# A nanobody on the helical face of an HPt domain

The surface this nanobody covers belongs to a bacterial HPt domain-containing protein and is almost entirely helical. It is rich in acidic side chains, with alanines, leucines, a histidine and a few basic residues set among them. All structures and binding effects described here come from computation, not from experiment.

Target sequence: MGQIWTIDDLADRGFVVEDGLEMCAGDEELYLEVLEEALAEGEEKIPLLRRLYEQKDYEGYLVEVHGLKNAMRSIGANHLSEAAKIQEFAVKEQTYEKIDENVEALLLEYQDVVDTLKELFRS

Starting nanobody: QVQLVESGGGLVQPGGSLRLSCVASGFTFPTLYDNWFRQAPGKEREFVAGVPSDIDRTYYADSVKGRFTVSRDDAKNTVYLQMNSLKPEDTGVYYCKRENRETGDSLWGQGTQVTVSS

Numbering runs sequentially along each chain and follows no antibody scheme. Target residues are marked as such, and all others belong to the nanobody. Each trial mutates the parent, meaning the best design so far.

## The CDR loops against the helices

Trial 1 makes S106G in CDR3, where the serine only grazes target E101. The mutation is expected to reduce affinity greatly, and the starting design remains the parent. No reliable binding pose emerges. So faint a contact hardly explains this, though glycine may loosen the base of the loop.

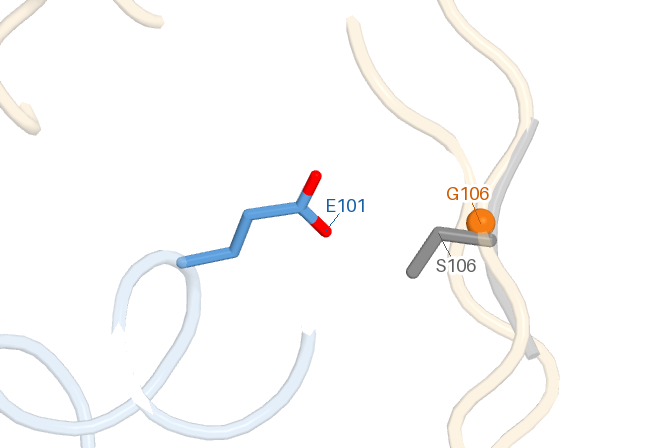
S106G beside target E101, with the old side chain in gray, the new residue in orange and the target in blue. Throughout, dashed lines are the polar contacts of just the one model drawn; the text counts only contacts that most of the models share.

Trial 2 pairs Y59T with R101L. Y59 in CDR2 rests on target E109 and D112, while R101 in CDR3 hydrogen-bonds to target H79, lies against target A83 and forms a salt bridge with target E109. Together the mutations are expected to reduce affinity sharply, and both are dropped. The variant cannot be placed with confidence, which could reflect the loss of the ring, the charge or both.

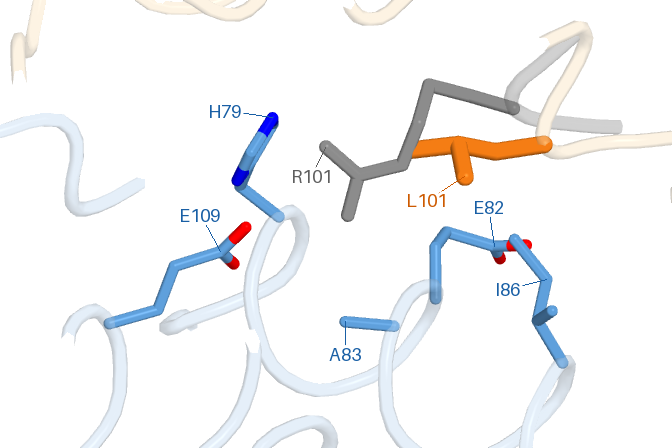
R101L, overlaid on the parent's pose, with target H79, E82, A83, I86 and E109.

In trial 3, Y33N replaces a CDR1 tyrosine that covers target A105. A large reduction in affinity is expected, so the tyrosine stays. The variant has no dependable pose, perhaps because asparagine is too short and polar to cover the alanine.

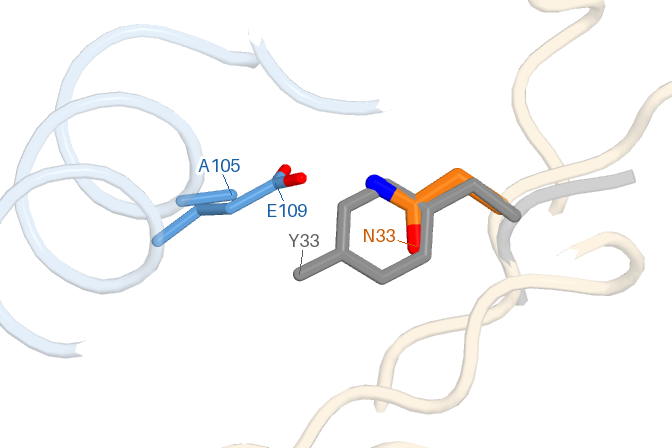
Y33N with target A105 and E109.

D105 in CDR3 forms a salt bridge with target K98, and trial 4 tests D105F. This is expected to reduce affinity markedly and is not kept. How the variant would dock is unclear, but phenylalanine offers the lysine no opposite charge, a likely cost.

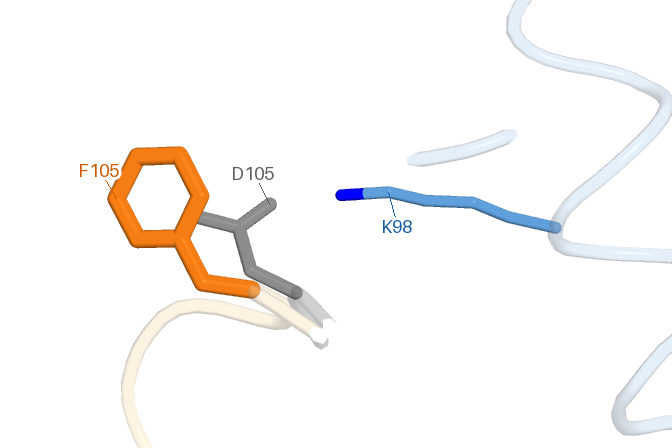
D105F with target K98.

Trial 5, R57Q, alters a CDR2 arginine that pairs with target D112 while lying against the similarly charged target R13. The expected effect is to reduce affinity steeply, and the parent stands. No convincing complex is predicted. The salt bridge is plausibly worth more than any relief from repulsion.

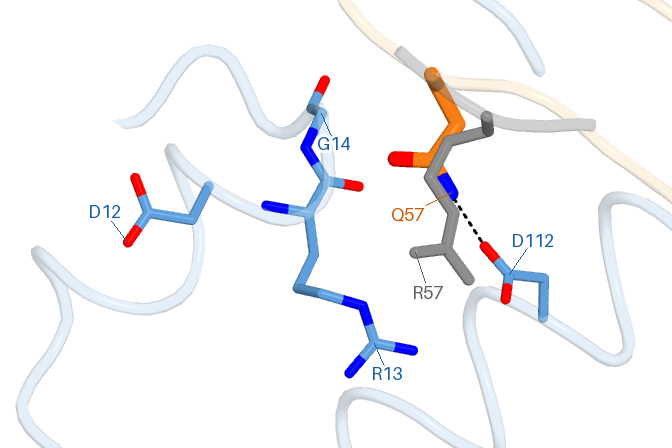
R57Q with target D12, R13, G14 and D112.

Trial 6 combines Y33I, at the ring over target A105, with G104T, at a CDR3 glycine that brushes target I86 and K98. The pair is expected to reduce affinity greatly and is discarded. The pose becomes uncertain. Isoleucine may lack the ring's reach, or threonine may strain the loop, and the trial cannot separate the two.

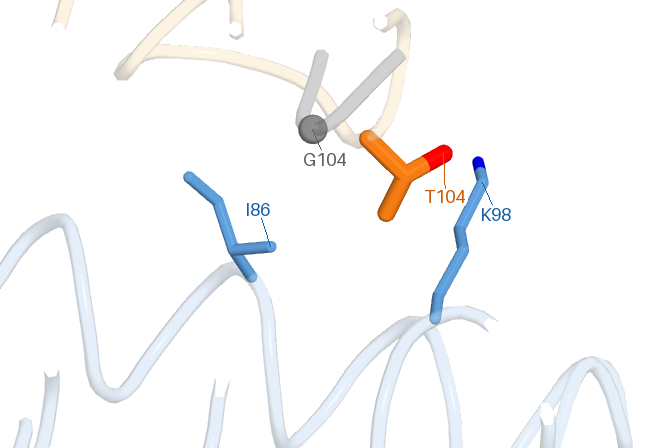
G104T, overlaid on the parent's pose, with target I86 and K98.

P52D and S106H come together in trial 7. P52 in CDR2 sits against target H79, and S106 lies at the edge of target E101. These mutations are expected to reduce affinity by a wide margin, leaving the parent unchanged. With no trustworthy pose, the cause is open: an added carboxylate may suit this acidic face poorly, or histidine may crowd the base of CDR3.

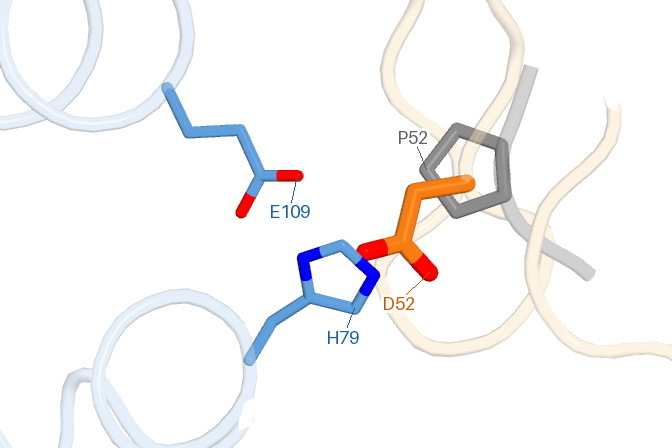
P52D, overlaid on the parent's pose, with target H79 and E109.

## The patch around target H79

Trial 8 makes I55S in CDR2, where isoleucine touches target G14 and H79. It is expected to enhance affinity greatly, and the variant becomes the parent. The serine makes no lasting contact, but the interface rearranges. R101 leaves target H79, while L32 in CDR1 hydrogen-bonds to that histidine through its backbone and settles against it and target A83. The gain probably comes from this new seating rather than from serine itself.

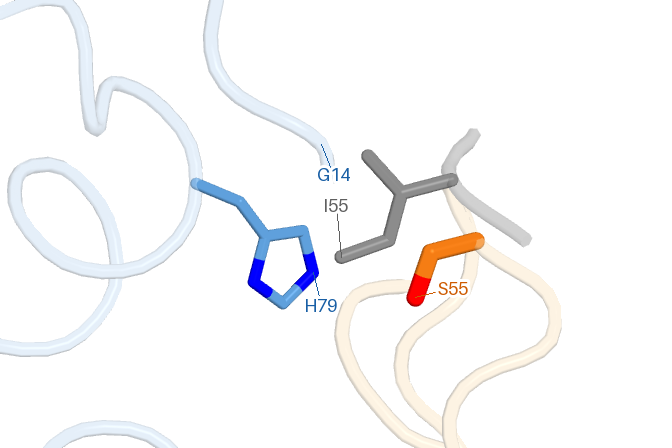
I55S with target G14 and H79.

Trial 9 brings in L32R and R101I. In the parent, L32 covers target H79 and A83, and R101 now forms a salt bridge with target E82. The combination is expected to reduce affinity strongly and is not carried forward. R32 keeps the leucine's contacts and reaches target E82, but I101 merely skims target I86. Elsewhere, P52 parts from target H79 and E99 loses its hydrogen bond to target N102, although K97 gains one to the backbone of target E101. Either a charge over the alanine or the missing salt bridge could be responsible.

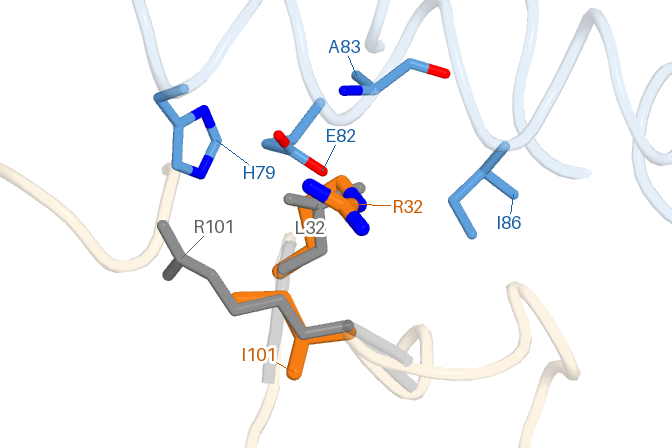
L32R and R101I with target H79, E82, A83 and I86.

## The helix from target N102 to D112

In trial 10, E99Q changes a CDR3 glutamate that lies against target N102 and hydrogen-bonds to it. The mutation is expected to enhance affinity and joins I55S in the parent. Glutamine still touches the asparagine but lacks the hydrogen bond, so the contacts do not explain the gain. Removing a negative charge that faces an acidic surface is a reasonable guess.

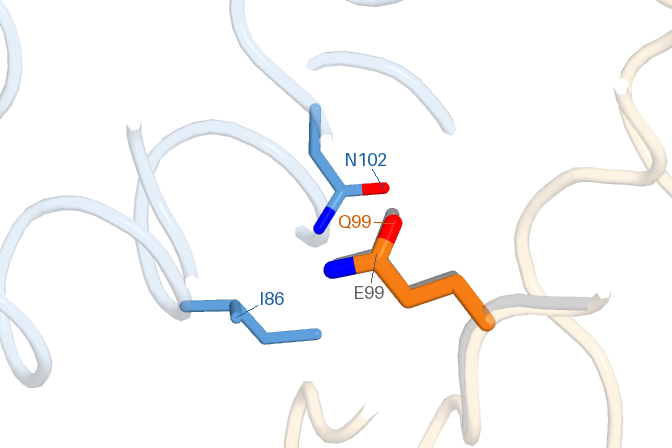
E99Q with target I86 and N102.

Trial 11 applies Y33V and Y59R. By now Y33 spans target H79, A83, A105 and E109, hydrogen-bonding to the last, while Y59 lies along target L108, E109 and D112. The changes are expected to reduce affinity, so both tyrosines remain. R59 preserves the packing and adds a salt bridge to target D112, whereas V33 has no stable hold on the target. Loss of the Y33 ring is the likelier cause, in keeping with trial 3, although Y59R is not tested alone.

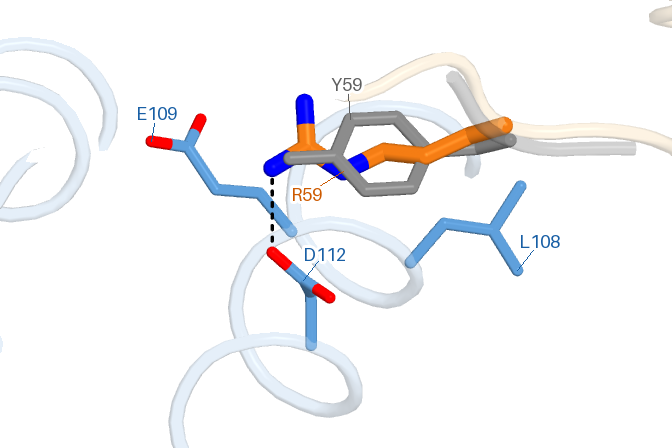
Y59R with target L108, E109 and D112.

## The loops flanking target H79 and E82

Trial 12 makes T31V at a CDR1 position with no persistent target contact. Affinity is expected to stay about the same, and the parent is retained. Valine is equally unengaged, which probably explains the tolerance. A hydrogen bond appears between S53 and target H79 without evident benefit.

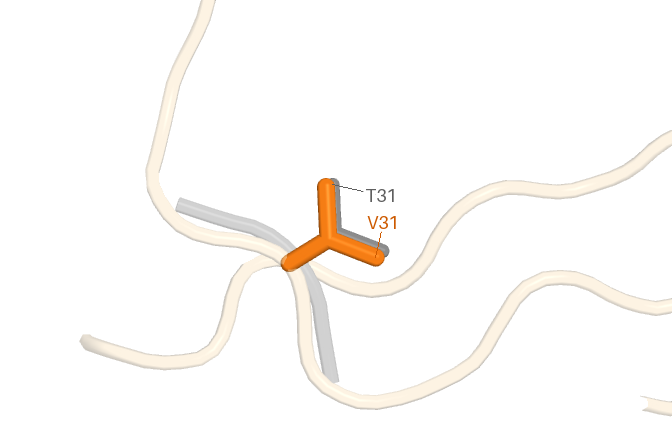
T31V, with no target residue near enough to be drawn.

In trial 13, P52S replaces the proline against target H79. Little change in affinity is expected, and the mutation is not adopted. Serine keeps the contact, and S53 again hydrogen-bonds to the histidine. A small neutral residue seems sufficient here.

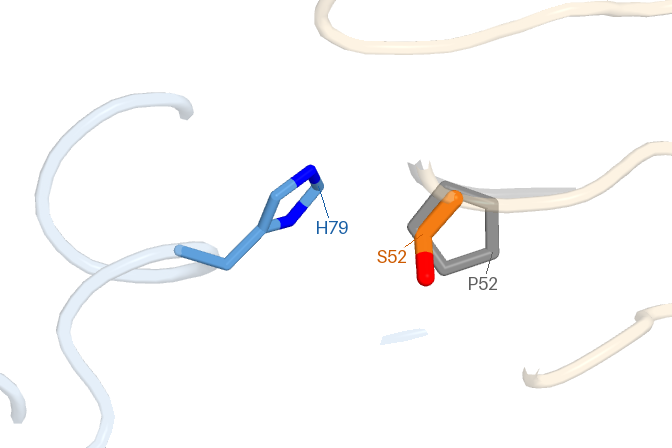
P52S with target H79.

R101S, in trial 14, removes the arginine paired with target E82. This is expected to leave affinity essentially unchanged, and the parent keeps R101. Serine only brushes target E82 and I86, while R57 no longer holds its charge close to target R13. The salt bridge may be worth little in this pose, or eased repulsion may offset its loss. This casts some suspicion on L32R in trial 9, although isoleucine need not behave like serine.

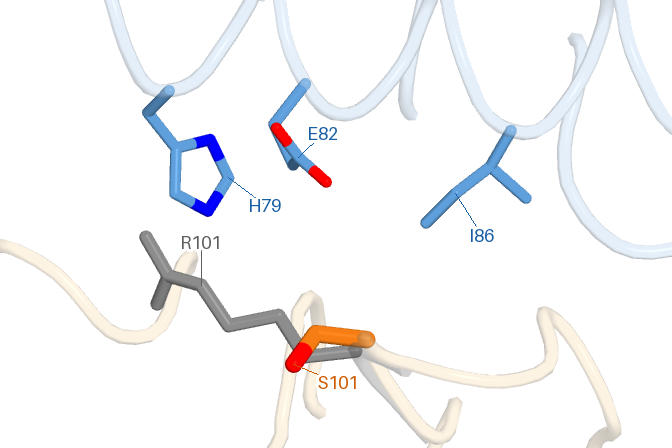
R101S with target H79, E82 and I86.

Trial 15 couples S55I, a return to the starting residue, with N100S in CDR3. S55 has no steady partner, and N100 scarcely reaches target I86. The pair is expected to enhance affinity, and both mutations pass into the parent. I55 meets target G14 again, though not target H79, and S100 stays marginal. Y33 stops packing on target E109, and D54 on target H79. These contacts do not explain the gain, and neither mutation can be credited alone. Isoleucine does appear compatible with the seating first seen in trial 8.

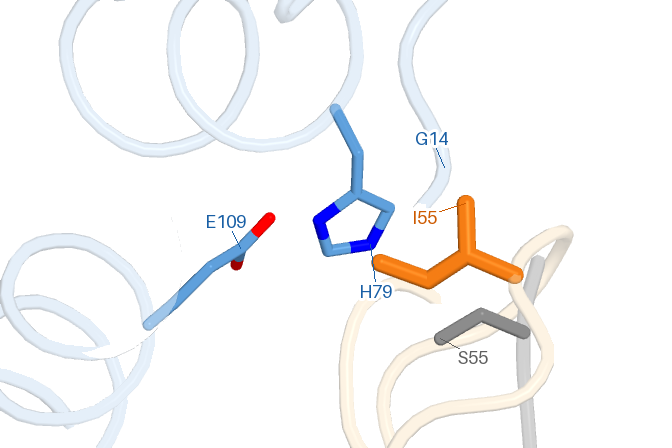
S55I with target G14, H79 and E109.

Trial 16 tests L32F, where leucine nestles against target H79, E82 and A83 and its backbone hydrogen-bonds to the histidine. The mutation is expected to reduce affinity severely and is rejected. F32 holds none of these contacts, and Y33 slips off target A83. New hydrogen bonds from K97 and Q99 apparently fail to compensate. The ring is probably too bulky for the space leucine fills.

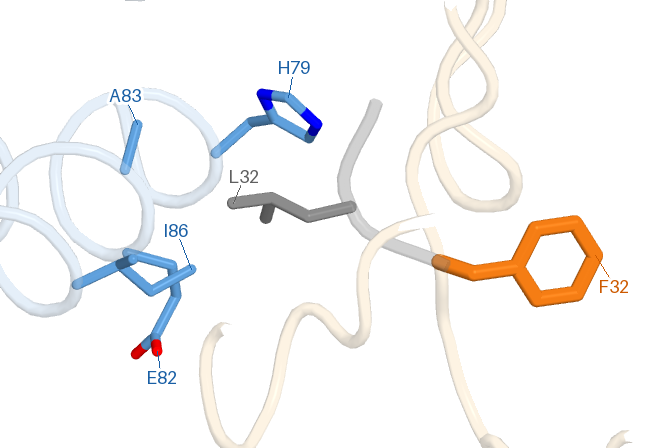
L32F with target H79, E82, A83 and I86.

## The interface as a whole

The best design is that of trial 15, which is expected to have far greater affinity than the start. With position 55 restored to isoleucine, it differs only by E99Q and N100S.

Final nanobody: QVQLVESGGGLVQPGGSLRLSCVASGFTFPTLYDNWFRQAPGKEREFVAGVPSDIDRTYYADSVKGRFTVSRDDAKNTVYLQMNSLKPEDTGVYYCKRQSRETGDSLWGQGTQVTVSS

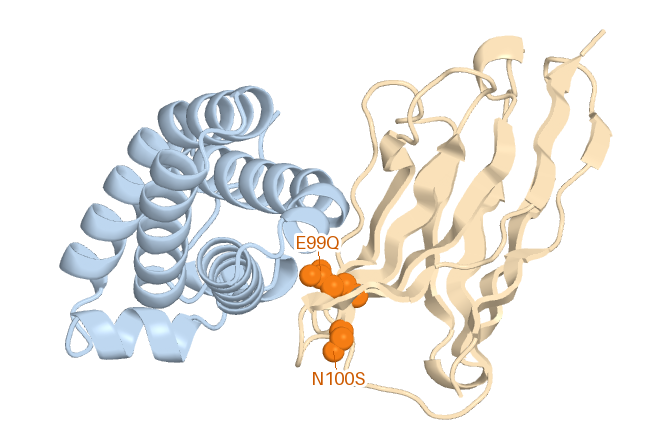
The final complex, with the target in pale blue, the nanobody in pale orange and the E99Q and N100S side chains as orange spheres.

The predictions favor a core of leucine at position 32 and tyrosine at 33, which together cover target H79 and A83, with the tyrosine also hydrogen-bonding to target E109. Y59 and the framework residues F47 and W108 extend aromatic packing along the helix from target E101 to D112, and K97 hydrogen-bonds to target N102, though the last three nanobody residues are untested by mutation. Charges are favored where R57 meets target D112 and D105 meets target K98, while position 99 does better with a neutral amide than with an acid.

Positions 31, 52 and 101 accept the small neutral replacements tried singly in the rearranged interface, and the preference at 55 seems to depend on the rest of the design. The predictions disfavor an aromatic ring at 32, a smaller side chain at 33, glycine at 106, and removal of the charge at 57 or 105.